The target is the DUF6894 domain-containing protein from Methylobacterium.

Target sequence: MALYFFEVADPEFSIRDFDGTECTDGNAALEEALRTLCEVAADQPEKYNGRPLRIDVLDDSQRNVFSCEIQLTTTVHALNRLRSAA

Starting nanobody, numbered sequentially along the chain: QVQLVESGGGLVQPGGSLRLSCAASGFLFAIFAMNWVRQPPGKGLEWVSGISSNGDITTYADSVEGRFTIIRDNDKKMVYLQMTSLKTEDTAVYYCARERSLVPPGSLEGVAVEGQGTQVTVSS

Nothing was measured at the bench; every structure and every outcome here is a computed prediction.

## Mutant 1: position 100

The first change was arginine 100 to leucine, at a nanobody position that had rested against the target's Asp43. Predicted affinity rose, and this mutant became the baseline. Leu100 settled among the target's Val8, Ile15, Val40 and Leu53, a nonpolar patch spanning strand and helix that probably suited a hydrocarbon side chain better than a charged one.

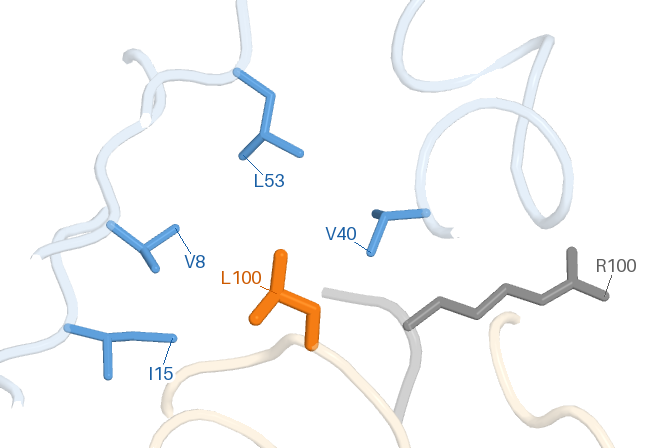
Arginine 100 to leucine, with the old side chain in gray overlaid on the new pose, the new one in orange, and target residues Val8, Ile15, Val40 and Leu53 in blue. Each close-up shows one of several predicted models, with close polar atoms joined by dashes; the discussion ignores those that don't recur across predictions.

## Mutant 2: position 100

Changing leucine 100 to asparagine offered that nonpolar patch an amide of similar size. The mutant was predicted to bind more weakly, so leucine stayed. Asn100 lay against the target's Asp43 instead, and the binder's Ile31 lost touch with target Asp17. Burying an amide without hydrogen-bond partners was probably too costly.

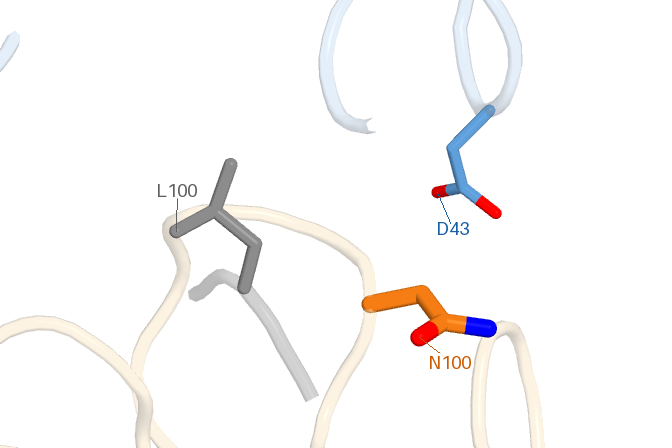
Leucine 100 to asparagine beside target Asp43, with the old binder overlaid on the new pose.

## Mutant 3: positions 27 and 31

Phenylalanine 27 to lysine was paired with isoleucine 31 to alanine. Phe27 had only grazed the target's Glu32, while Ile31 sat against its Phe6, Val8 and Asp17. The pair was computed to be strongly unfavorable and was dropped. No reliable pose emerged. Both changes removed hydrophobic bulk, but their effects could not be separated.

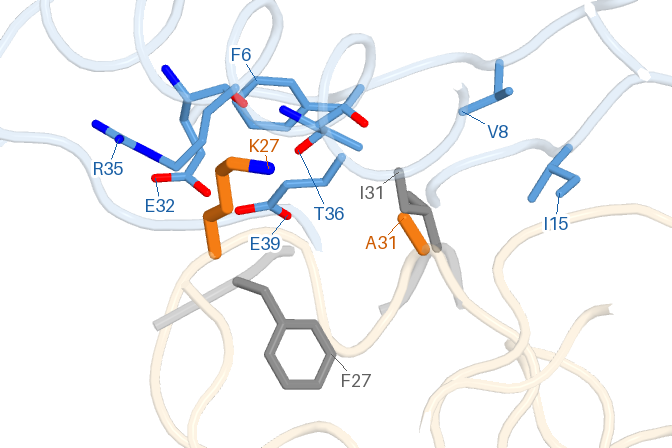
Phenylalanine 27 to lysine and isoleucine 31 to alanine, overlaid on the earlier pose near target Phe6, Val8, Ile15 and Glu32.

## Mutant 4: position 98

The binder's Arg98 formed a salt bridge with Glu39 on the target's helix. With the change of arginine 98 to serine, predicted affinity fell sharply, and arginine was retained. The nanobody could no longer be placed with confidence, plausibly because a short, neutral side chain could not replace that charge pair.

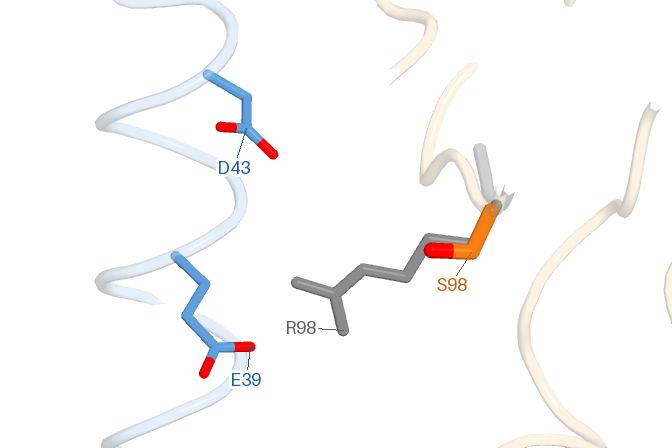
Arginine 98 to serine, overlaid on the earlier pose with target Glu39 and Asp43.

## Mutant 5: position 98

Arginine 98 to threonine put a small, branched alcohol in place of the same partner of target Glu39. This mutant was predicted to bind far worse and was set aside. It too lacked a dependable pose, supporting the inference that the position needed arginine's reach, its charge, or both.

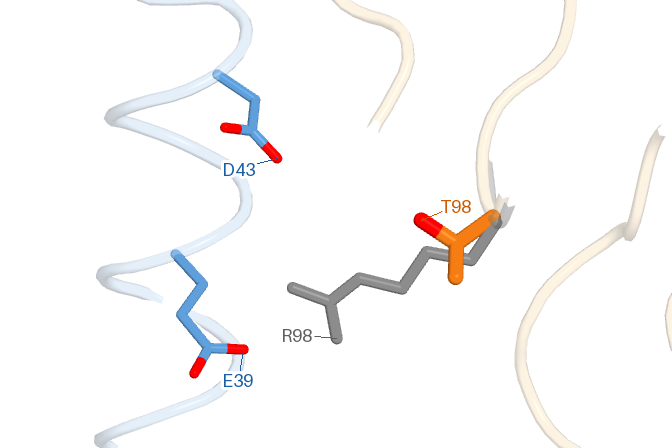
Arginine 98 to threonine, overlaid on the earlier pose with target Glu39 and Asp43.

## Mutant 6: position 30

Alanine 30 to serine added a hydroxyl to a residue that touched Asp19 in a target loop. The change was predicted to stabilize the complex and joined Leu100 in the baseline. Ser30 hydrogen-bonded to the target's Asp17, and the binder's Asn54 came against target Phe18. A small donor seemed well matched to this acidic loop.

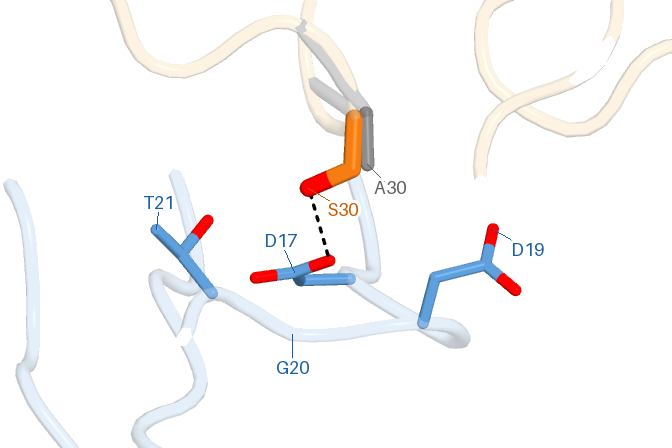
Alanine 30 to serine, with target Asp17, Asp19, Gly20 and Thr21.

## Mutant 7: position 30

Serine 30 to arginine exchanged the hydroxyl bonded to target Asp17 for a long, positive side chain. The result was computed to be highly unfavorable, and serine remained. Arg30 made a salt bridge to the target's Asp19 and a hydrogen bond to its Gly20 backbone, while binder Leu100 reached target Phe13. However, the binder's Leu28 lost target Thr21, and its Ile31 lost target Phe6 and Asp17. Accommodating arginine apparently cost more in neighboring packing than the charge pair returned.

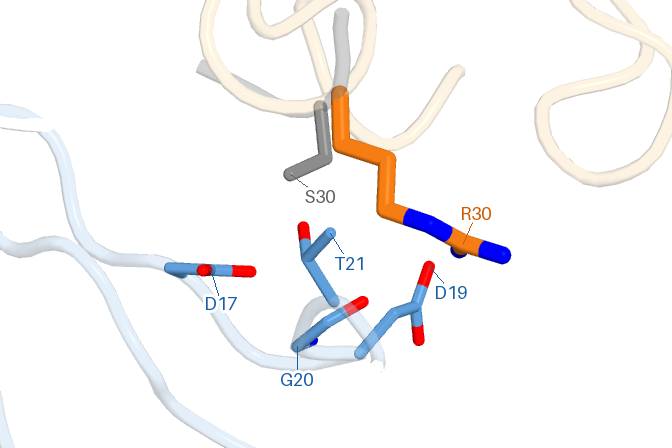
Serine 30 to arginine, with target Asp17, Asp19, Gly20 and Thr21.

## Mutant 8: position 30

Next came serine 30 to histidine, again replacing the partner of target Asp17. Predicted affinity fell, leaving the baseline as it was. His30 kept that hydrogen bond and touched target Asp19, and binder Leu100 gained target Phe13. Yet the binder's Ile31 came away from target Phe6, Val8 and Asp17. As with arginine, bulk at position 30 seemed to unseat the residue next door.

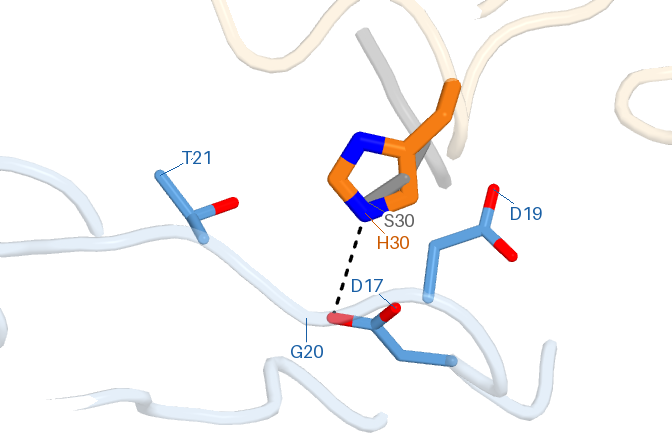
Serine 30 to histidine, with target Asp17, Asp19, Gly20 and Thr21.

## Mutant 9: position 54

Asparagine 54 to isoleucine made the residue lying against the target's Phe18 nonpolar. Predicted affinity was essentially unchanged, and asparagine was kept. Ile54 met the same ring, so added hydrophobicity apparently offered little there.

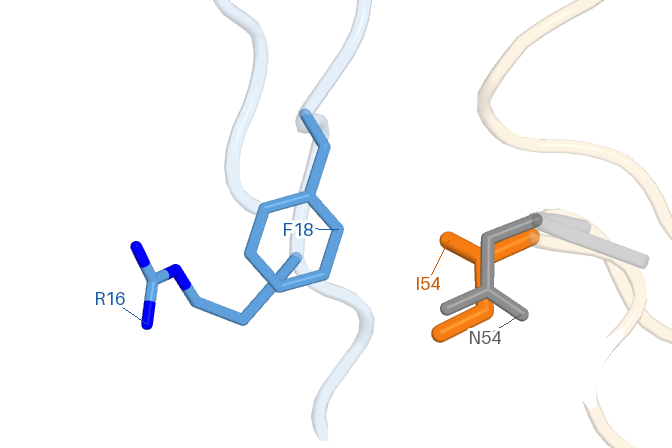
Asparagine 54 to isoleucine, with target Arg16 and Phe18.

## Mutant 10: position 28

The binder's Leu28 was nestled among the target's Phe6, Thr21, Glu32 and Thr36. Changing leucine 28 to threonine was predicted to destabilize the complex severely, so leucine stayed. Thr28 still touched Phe6 and Glu32, and made side-chain and backbone hydrogen bonds with the latter, but no longer reached Thr21 or Thr36. The polar bonds probably could not compensate for filling the site less fully.

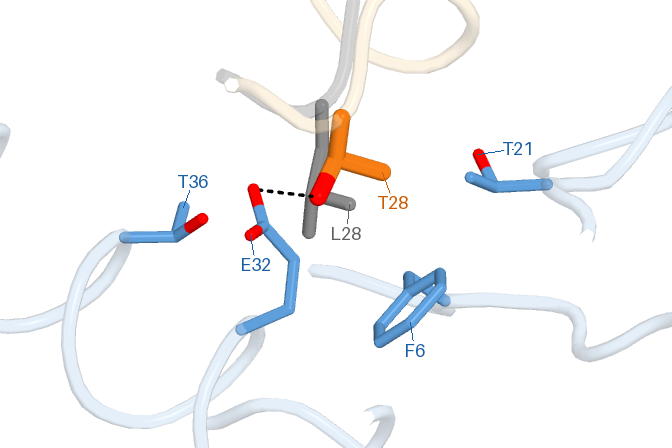
Leucine 28 to threonine, with target Phe6, Thr21, Glu32 and Thr36.

## Mutant 11: position 28

Leucine 28 to tyrosine brought an aromatic ring to the same site between the target's strands and helix. The mutant was predicted to bind much more weakly and was discarded. Its pose was too uncertain for contacts to be read, though a long, rigid side chain may have fitted poorly where leucine sat.

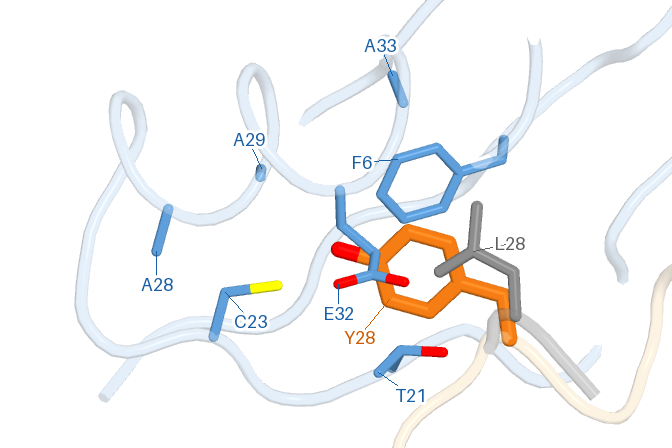
Leucine 28 to tyrosine, with target residues including Phe6, Thr21, Glu32 and Ala33.

## Mutant 12: position 54

Asparagine 54 to serine shortened the side chain touching target Phe18. This was computed to be about neutral and was not carried forward. Ser54 maintained the contact, as isoleucine had, suggesting a position fairly indifferent to side-chain chemistry.

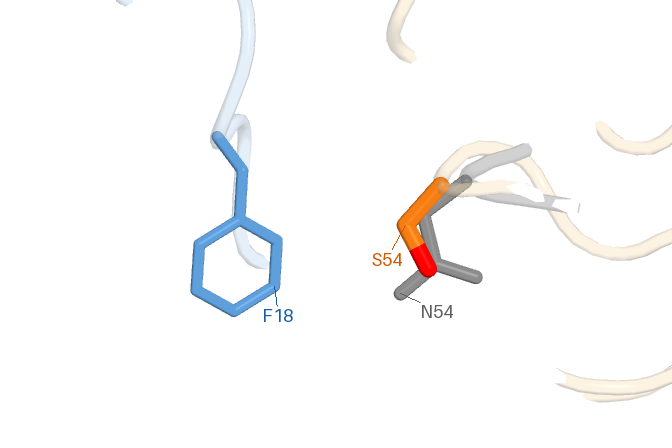
Asparagine 54 to serine, with target Phe18.

## Mutant 13: position 27

Phenylalanine 27 to alanine removed a ring that merely brushed the target's Glu32. Predicted affinity fell steeply, and the baseline kept phenylalanine. Ala27 had only glancing contact with target Glu32 and Glu39, which did not explain the drop. Elsewhere, the binder's Leu28, Ile31 and Asn54 lost target Thr21, Phe6 and Phe18, respectively, while its Leu102 gained target Phe13 and Ile15. The ring may have braced the binding loop from within.

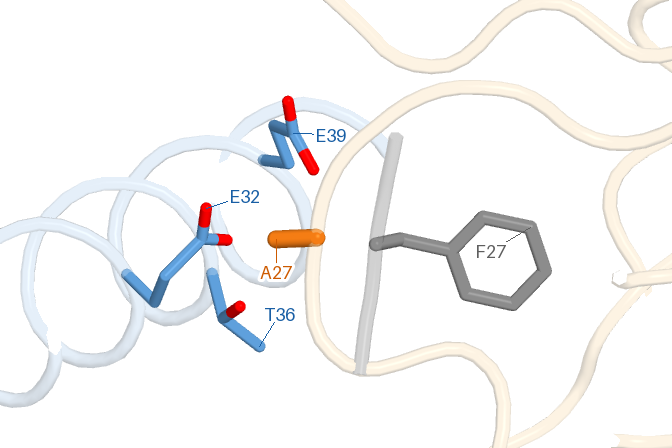
Phenylalanine 27 to alanine, with target Glu32, Thr36 and Glu39.

## Mutant 14: positions 28 and 98

Leucine 28 to isoleucine came together with arginine 98 to histidine. In the baseline, Leu28 contacted target Phe6, Thr21, Glu32 and Thr36, and Arg98 formed salt bridges to target Glu39 and Asp43. The double mutant was predicted to bind far worse and was dropped. It gave no trustworthy pose. Losing arginine could have been enough, judging by the earlier changes there, so isoleucine's own effect remained unknown.

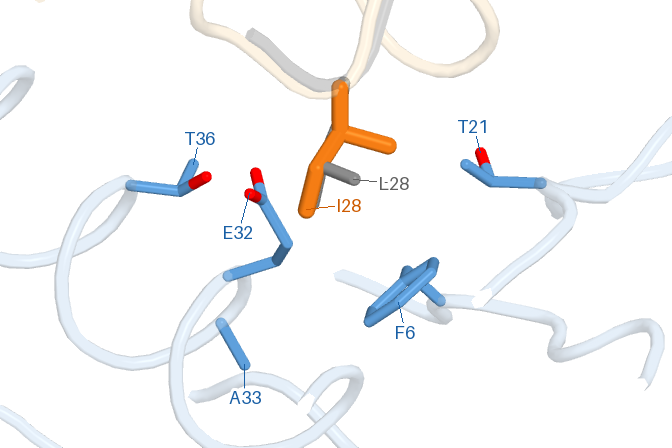
Leucine 28 to isoleucine, with target Phe6, Thr21, Glu32, Ala33 and Thr36.

## Mutant 15: positions 31 and 54

Isoleucine 31 to phenylalanine enlarged the residue against target Phe6, Val8 and Asp17, while asparagine 54 to threonine altered the one against target Phe18. Together they were predicted to destabilize the complex greatly, and neither was kept.

The pose shifted, with Phe31 on the target's Val8, Thr36 and Ile55, and Thr54 lacking a consistent partner. Binder Leu100 left target Ile15, Val40 and Leu53 for Asp43, and binder Leu102 picked up target Phe13 and Val40. The larger ring may have forced the move, though it was never tested alone.

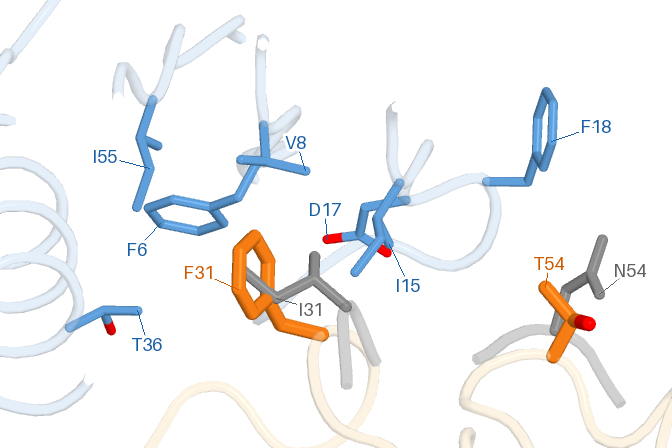
Isoleucine 31 to phenylalanine and asparagine 54 to threonine, with target residues including Val8, Phe18, Thr36 and Ile55.

## Mutant 16: positions 32 and 103

Phenylalanine 32 to histidine was combined with valine 103 to threonine. Phe32 had leaned on the target's Thr36 and Val40, whereas Val103 had no persistent target contact. The mutant was predicted to bind more tightly, and both changes entered the baseline.

In a shifted pose, His32 only skimmed target Thr36, and Thr103 met target Phe13. Binder Leu100 traded target Ile15, Val40 and Leu53 for Asp43, while binder Leu102 gained target Val8 and Ala9. The benefit may have come from Leu102 taking over the nonpolar patch, but neither change could be credited alone.

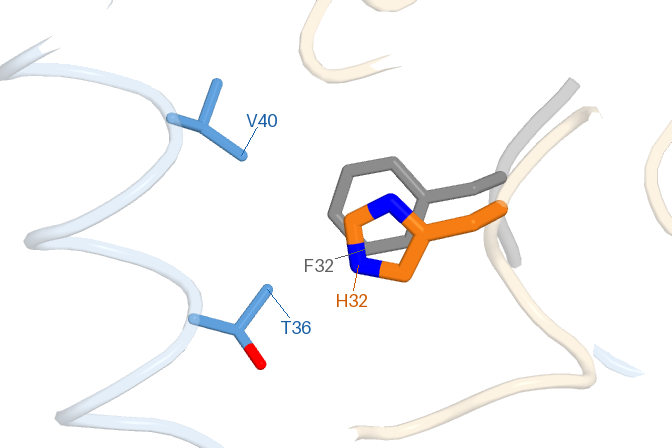
Phenylalanine 32 to histidine, with target Thr36 and Val40.

## Mutant 17: positions 31 and 32

Isoleucine 31 to leucine accompanied a reversal, histidine 32 to phenylalanine. Ile31 had lain against target Phe6, Val8 and Asp17, with His32 scarcely reaching target Thr36. The combination was computed to be very unfavorable, so the baseline held.

Leu31 kept the same partners and Phe32 again covered target Thr36 and Val40. However, binder Leu102 lost target Ala9 and Leu53, and binder Asn54 lost target Phe18. Either the restored ring or the altered branching could have loosened that packing.

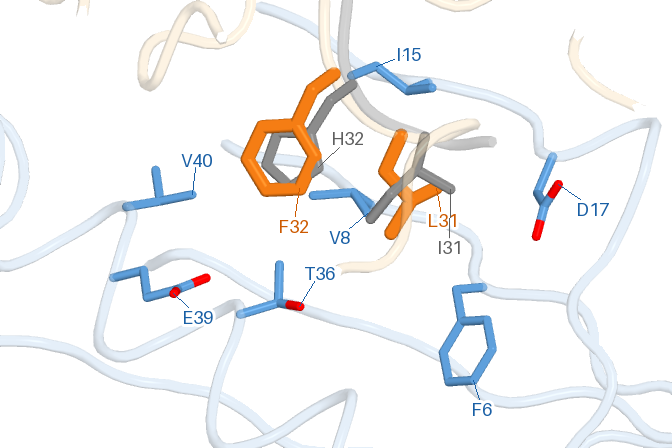
Isoleucine 31 to leucine and histidine 32 to phenylalanine, with target residues including Phe6, Val8, Asp17, Thr36 and Val40.

## Mutant 18: position 28

Leucine 28 to tyrosine was tried on the newer baseline, where Leu28 touched target Phe6, Thr21 and Glu32. Predicted affinity fell a long way, and leucine was retained.

The binder shifted, and Tyr28 added target Asp17 and Thr36 to those contacts, with a hydrogen bond to Asp17 and a backbone hydrogen bond to target Glu39. Binder His32 also bonded to Glu39, but the Arg98 salt bridge broke, and binder Ile31 lost target Phe6 and Asp17. Tyrosine seemed to make room for itself at the expense of more valuable interactions.

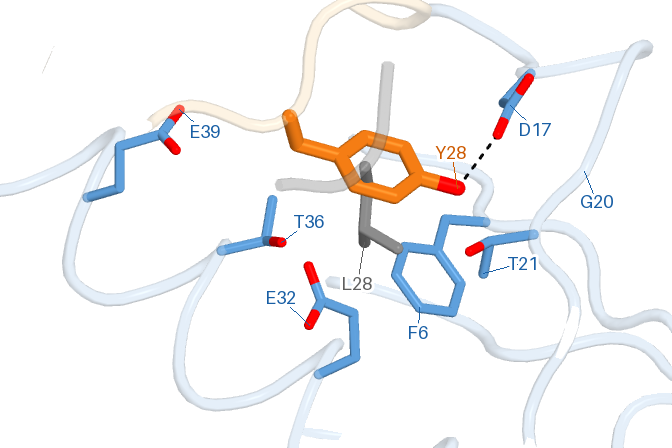
Leucine 28 to tyrosine, with target Phe6, Asp17, Gly20, Thr21, Glu32, Thr36 and Glu39.

## What the predictions favor

The best design was mutant 16, carrying Ser30, His32, Leu100 and Thr103. It was predicted to bind far better than the start, with a confidently modelled interface.

Final sequence: QVQLVESGGGLVQPGGSLRLSCAASGFLFSIHAMNWVRQPPGKGLEWVSGISSNGDITTYADSVEGRFTIIRDNDKKMVYLQMTSLKTEDTAVYYCARELSLTPPGSLEGVAVEGQGTQVTVSS

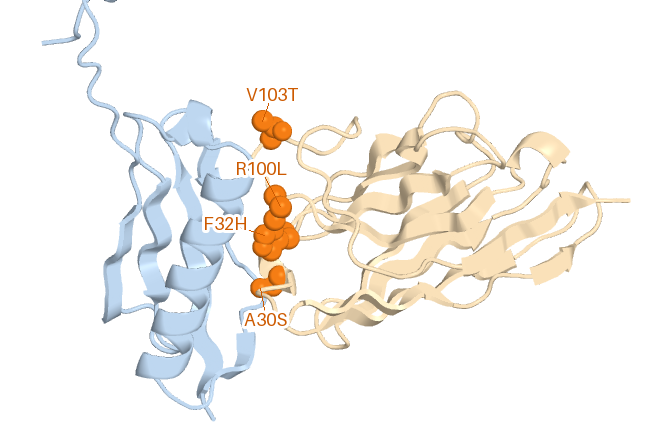
The final complex, with the target in pale blue, the binder in pale orange and the side chains that differ from the start as orange spheres.

The predictions favored aliphatic side chains against this target's nonpolar strand surface. In the final binder, Leu28 sat among target Phe6, Thr21 and Glu32, and Ile31 lay against target Phe6, Val8 and Asp17. Binder Leu102 covered target Val8, Ala9, Asp10, Phe13, Ile15 and Leu53, with its neighbors Thr103 and Pro104 also on Phe13. Leucine was preferred to arginine or asparagine at position 100, although that comparison preceded the shift in pose, and His32 and Thr103 were supported only as a pair.

The target's acidic residues were best met by a small hydrogen-bond donor at binder position 30, for Asp17, and by arginine at 98, for Glu39. Position 54 tolerated both isoleucine and serine. The predictions argued against bulk at 30, threonine or tyrosine at 28, short neutral residues at 98, and removing the ring at 27 even though it hardly met the target. New polar bonds did not raise predicted affinity when they came at the cost of packing by the binder's Leu28 or Ile31.